# Designing a nanobody against a molybdopterin biosynthesis protein

The target is a molybdopterin biosynthesis protein from Mycobacteriaceae.

Target sequence: MVADGNPVGEALHDAVNAGVDVIITSGGTGISPTDTTPEHTVAVLDYVIPGLADAIRRSGLPKVPTSVLSRGVCGVAGRTLIINLPGSPGGVRDGLGVLADVLDHALEQIAGGDHPR

Starting nanobody, numbered sequentially along the chain: QVQLQESGGGLVQAGGSLRLSCAASGTISIGERLGWYRQAPGKEREFVAAINYYGRANYADSVKGRFTISRDNAKNTVYLQMNSLKPEDTAVYYCAVLRPIEIDSYEVLYWGQGTQVTVSS

Backbone model:
């Protein structure tokens, strides 16, 4: 085990336990060996939403062809929606635009599509 | 890759307790969960509990409140504390390495060999 686990994963875990509705991360989603945010995010998630992550990475096309190299994930943990965004300001802006179109519906499904957990 | 060895099974009277252990050899990715399934005679293998690297657990409804899953990341070991055991809990219990895929769905990457738990009335 690395000396104290991963700060990203620990922060995500704590926020999920606190019952927040949405967590958005920025950065750590590329293909570099030090880009580990997706792995630590998956470790916290109950399940993934592959289509949302794909929409976010494709939102940079065609202007930013390298956006398809993002390994960002999206998913649900408990009542919390977690979204990985790229580290660049443009990638964040584009990703937030994608999220804005679906966020209210996603939160309704997580909180009330079924009975609360 | 990963080998899973369960221990702690046995015979116990109804109302009693048992603690199962499962030691993993090899590398388990931080995104993978450790968990327990069980198979009663004549029935299909069913989910019991799973726990992620950070200690967040989920349970089947039939065991919630009676069973507690925990893990020791330094020892690469997962535990299942089983209290208030009932004859219906009689089964072979299997340790598993899991990857979440979709809503309420896991891919089981590795299975243990199983340990028998028998609860007598």

Every structure described here, and every gain, loss or tie in binding, is computed rather than measured.

## The CDR loops along target residues 39–48

Is Ile101Leu, in CDR3, predicted to make the binder stick better to the target?

Result: Yes, predicted binding improves. Ile101 only grazes target Val48, whereas Leu101 forms a backbone-to-backbone hydrogen bond with it. Leucine may let the loop settle against this strand, outweighing the loss of binder Asn52's hydrogen bond to the target Ala43 backbone. This becomes the working design.

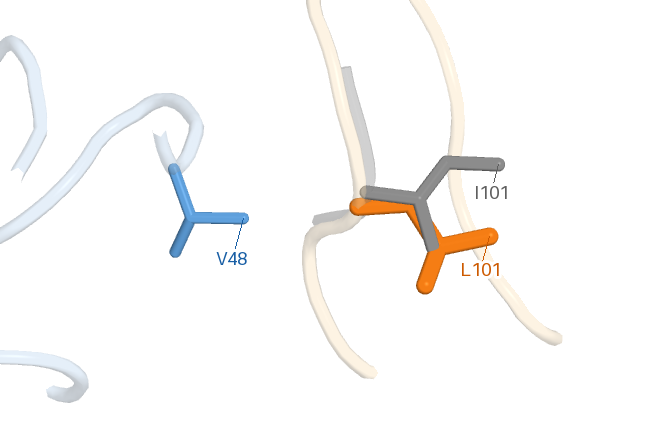
Ile101Leu beside target Val48, with the old side chain gray, the new one orange and target residues blue. Here and below, any dashes link polar atoms that lie close in one sampled model; the text follows the consensus of the predictions, so the two can differ.

If Arg33Glu were made in CDR1, would predicted binding suffer?

Result: Yes, severely. Arg33 donates hydrogen bonds to the backbone of target Val42 and Leu45, while the Glu33 design has no reliable bound structure. Glutamate cannot donate these bonds, and its charge probably clashes with the backbone oxygens and nearby target Asp46. Arg33 stays.

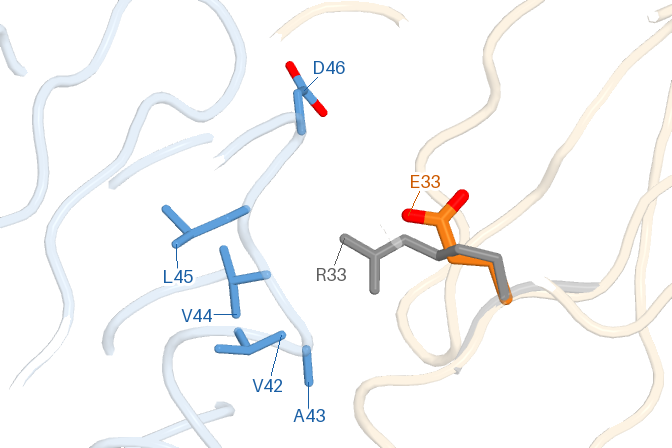
Arg33Glu laid onto the earlier pose, with target Val42 through Asp46.

Does Asp104Arg, in CDR3, make the modelled association less stable?

Result: No, stability is about the same. Asp104 has no lasting contact here, while Arg104 rests against target Tyr47. Binder Glu102 also gains contact with target Val48, but binder Ile103 leaves Tyr47, so the changes may cancel. The swap is not kept.

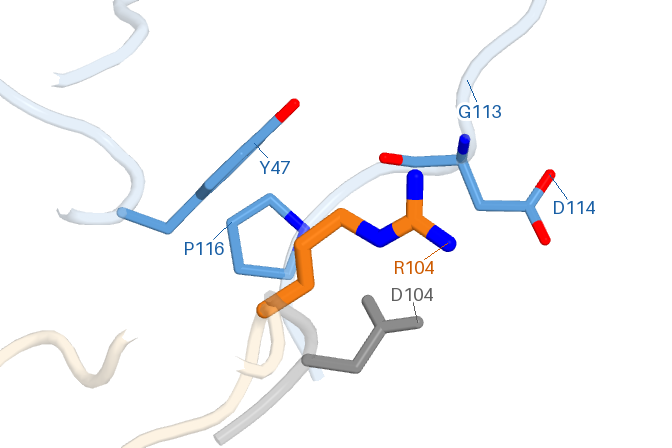
Asp104Arg with target Tyr47, Gly113, Asp114 and Pro116.

Would Gly31Ser, Asp104Arg and Ser105Thr together be expected to bind better or worse than the working design?

Result: Neither; the prediction is about the same. Ser31 sits against target Glu39 and Val42, which glycine only brushed. Arg104 touches and hydrogen-bonds to target Tyr47, and position 105 stays out of steady contact. Binder Arg33 gains a salt bridge to target Asp46 but loses its bond to Val42, among other shifts. None of these swaps is carried forward.

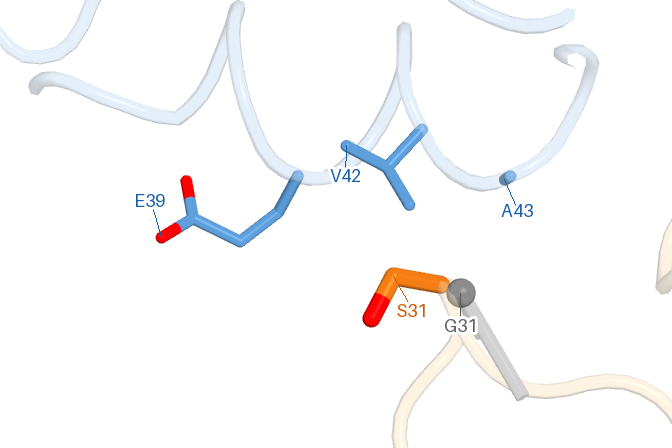
Gly31Ser with target Glu39, Val42 and Ala43.

Claim: a design with Gly31Ser, Arg33His and Asn58Arg is predicted to bind about as well as the working design. True or false?

Result: False; it is predicted to bind far better. Ser31 again meets target Glu39 and Val42. His33 hydrogen-bonds to the backbone of target Val42 and Ala43, where arginine reached Val42 and Leu45. In CDR2, Asn58 had no steady contact, but Arg58 lies against target Asp46 and bonds to its backbone, bringing positive charge to an acidic spot. The swaps arrive together, so none can take the credit alone. This is the new working design.

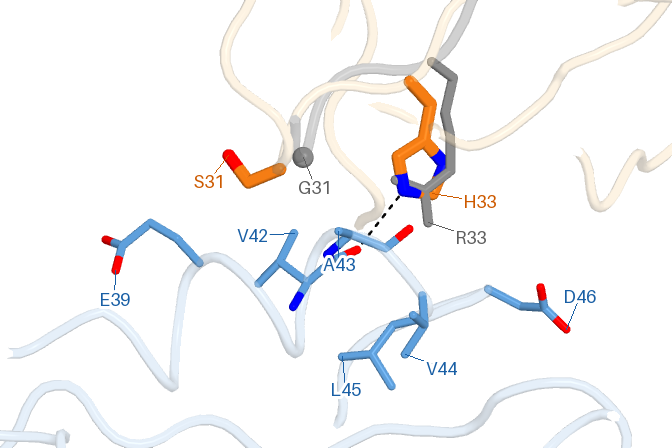
Arg33His and Gly31Ser with target Glu39 and Val42 through Asp46.

In the computational model, does Ser31Ala tighten or loosen the complex?

Result: Neither; it is essentially unchanged. Alanine touches target Glu39 and Val42 just as serine does, suggesting that the hydroxyl adds little. Ser31 stays.

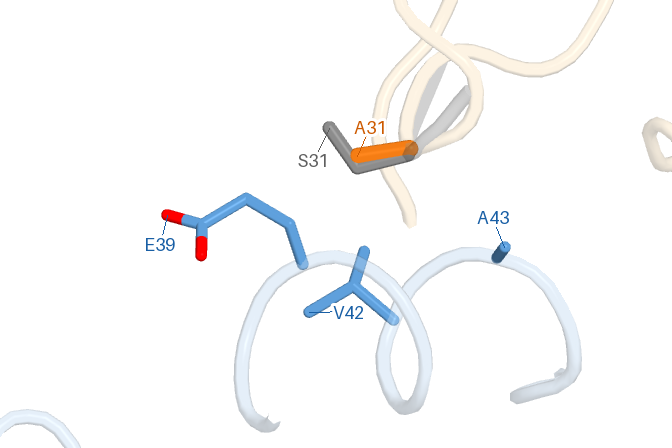
Ser31Ala with target Glu39, Val42 and Ala43.

## CDR3 near target Val42 and Tyr47

Is Ile103Tyr expected to help the binder hold the target?

Result: No, predicted binding stays roughly where it was. Ile103 lies against target Tyr47, while the larger tyrosine only skims Tyr47 and Val48. A new contact between binder Glu102 and target Pro50 may compensate. The working design keeps Ile103.

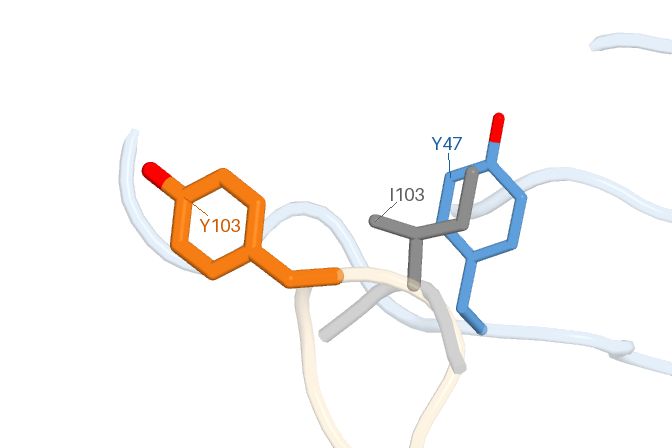
Ile103Tyr beside target Tyr47.

Would Pro100Met hurt predicted binding?

Result: Yes, badly. Pro100 nestles against target Val42, and with methionine the model finds no convincing way to dock. Methionine is nonpolar too, but it may be too long and flexible for this site. The swap is dropped.

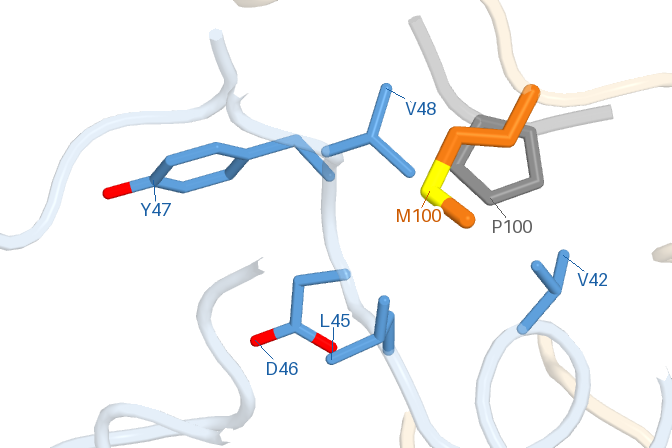
Pro100Met with target Val42 and Leu45 through Val48.

Does Pro100Asn make the computed association less stable?

Result: Yes, much less stable. Proline's contact with target Val42 again gives way to an uncertain binding arrangement. Asparagine is shorter than methionine, but its polar amide is probably a poor match for this hydrophobic patch. Pro100 stays.

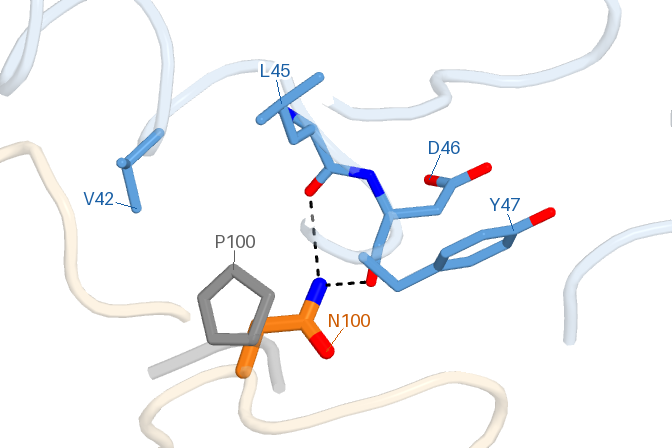
Pro100Asn with target Val42, Leu45, Asp46 and Tyr47.

## CDR2 and CDR3 at the target helices and Asp46

Would Tyr54His, in CDR2, be predicted to bind better or worse than the working design?

Result: Worse. Tyr54 spreads across target Gly9, Glu10, His13 and Val44, bridging neighbouring helices. Histidine retains only His13, probably because its smaller, more polar ring cannot span that surface. Tyr54 stays.

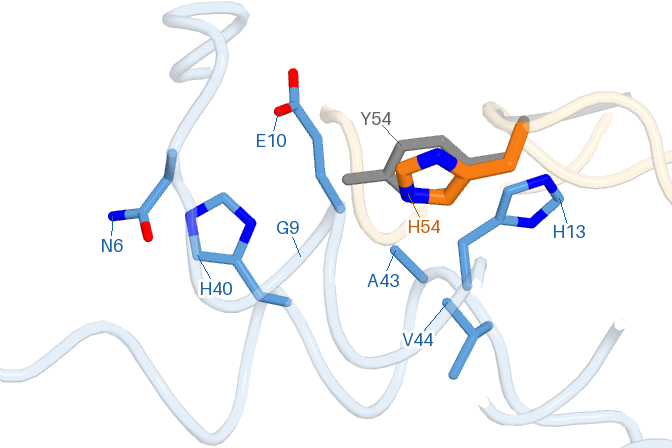
Tyr54His among target Asn6, Gly9, Glu10, His13, His40, Ala43 and Val44.

Claim: combining Arg58Lys, Ile103Gly and Ser105Thr leaves predicted binding about equal to that of the working design. True or false?

Result: True. Lys58 keeps arginine's positive charge and contact with target Asp46, though not the backbone hydrogen bond. Gly103 nearly loses touch with target Tyr47, and Thr105, like serine, makes no steady contact. New contacts from binder Tyr53 to target Gly5 and binder Glu102 to target Pro50 may offset the losses. The combination is not kept.

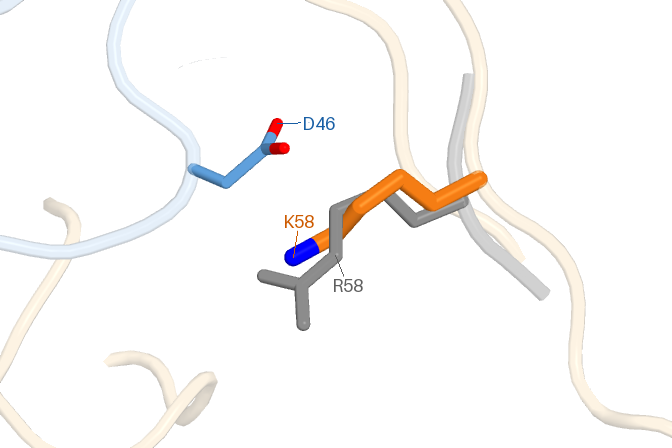
Arg58Lys beside target Asp46.

In the model, does Tyr106Trp in CDR3 tighten or loosen the complex?

Result: Neither; it holds about as before. Either ring only brushes target Asp46, so the extra bulk seems to find little to grip. Binder Pro100 picks up target Leu45 without a clear benefit. Tyr106 stays.

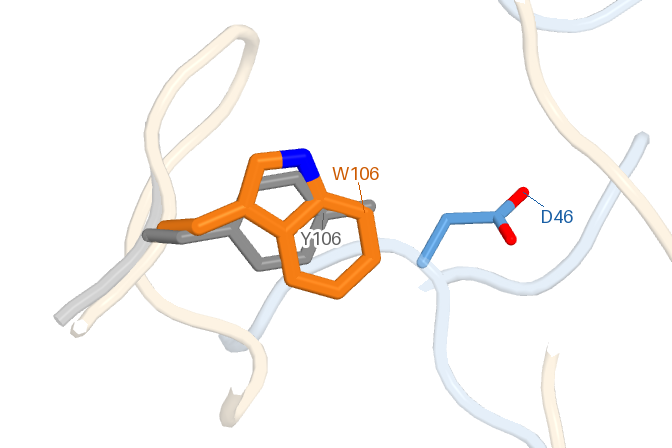
Tyr106Trp beside target Asp46.

Does Asn52Phe, in CDR2, improve the binder's predicted grip?

Result: No, it stays roughly level. Asn52 grazes target Ala43 and Val44, while phenylalanine presses against Val44 and Leu45. However, binder Tyr54 loses Val44, binder Ile103 loses Tyr47, and binder His33 trades its backbone bond from Val42 to Leu45. The ring seems to redistribute contacts more than add to them, and it is not kept.

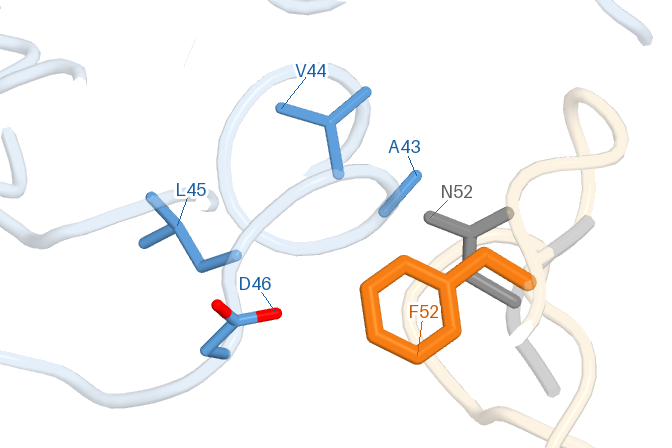
Asn52Phe with target Ala43 through Asp46.

## Side chains facing target Tyr47 and His13

If Pro100Val were made, would predicted binding suffer?

Result: No, it would actually improve. Proline touches target Val42, and valine extends that contact to Leu45 and Tyr47. Short, branched and nonpolar, it plausibly fits where methionine and asparagine do not. Binder Arg58 also gains a salt bridge to target Asp46, and binder Tyr54 adds contact with Ala43 and a backbone hydrogen bond to His13. Although binder His33 lets go of Val42 and Ile103 of Tyr47, this becomes the working design.

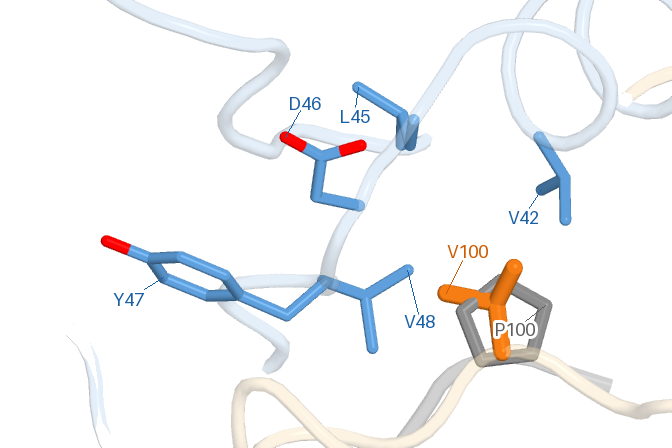
Pro100Val with target Val42 and Leu45 through Val48.

Does Asp104Gly make the modelled association less stable?

Result: Yes, it becomes less stable. In the current working design Asp104 rests on target Tyr47, which glycine hardly reaches. Binder Glu102 gains target Val48, apparently not enough to compensate. Since arginine was tolerated earlier, having a side chain here may matter more than its charge, perhaps also by limiting loop flexibility. Asp104 stays.

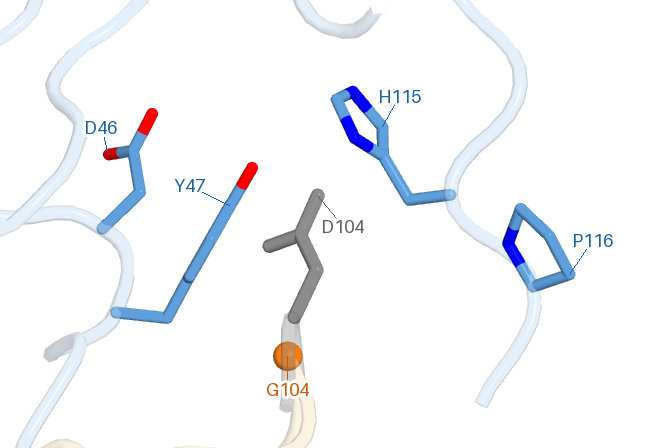
Asp104Gly with target Asp46, Tyr47, His115 and Pro116.

Would Tyr54Asn be expected to bind better or worse than the working design?

Result: Far worse, by prediction. Tyr54 now covers target Gly9, Glu10, His13, Ala43 and Val44, hydrogen-bonds to His40 and makes a backbone hydrogen bond to His13. With asparagine, no dependable complex emerges. Together with the histidine result, this suggests that the site needs a large aromatic ring. Tyr54 stays.

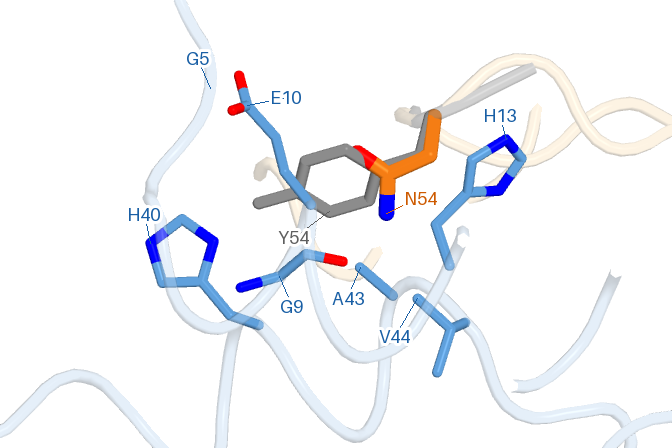
Tyr54Asn laid onto the earlier pose, with target Gly5, Gly9, Glu10, His13, His40, Ala43 and Val44.

## What this target wants from a binder

The best design overall carries Gly31Ser, Arg33His, Asn58Arg, Pro100Val and Ile101Leu. It is predicted to bind far better than the starting nanobody, with a confidently modelled interface.

Final sequence: QVQLQESGGGLVQAGGSLRLSCAASGTISISEHLGWYRQAPGKEREFVAAINYYGRARYADSVKGRFTISRDNAKNTVYLQMNSLKPEDTAVYYCAVLRVLEIDSYEVLYWGQGTQVTVSS

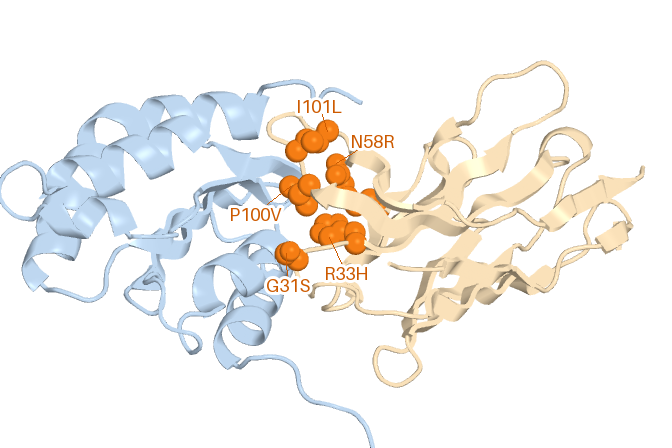
The whole final complex, with the target pale blue, the binder pale orange and the changed side chains as orange spheres.

The predictions favor tyrosine at binder position 54, spanning the target helices around His13 and Val44, and a compact hydrophobic residue at 100, with valine the best tried against target Val42, Leu45 and Tyr47. They favor leucine at 101, whose backbone pairs with target Val48, and a hydrogen-bond donor such as histidine at 33, facing the backbone around target Ala43.

Positive charge appears to suit target Asp46, which forms salt bridges with binder Arg56 and Arg58 in the final model, though Arg56 is never varied and Arg58 is never tested alone. Binder position 104 seems to need a side chain that can reach target Tyr47. Serine and alanine serve equally at 31, and the swaps tried at 52, 103, 105 and 106 bring no clear change.

The predictions argue against negative charge at binder position 33, smaller polar residues at 54, long or polar side chains at 100, and glycine at 104.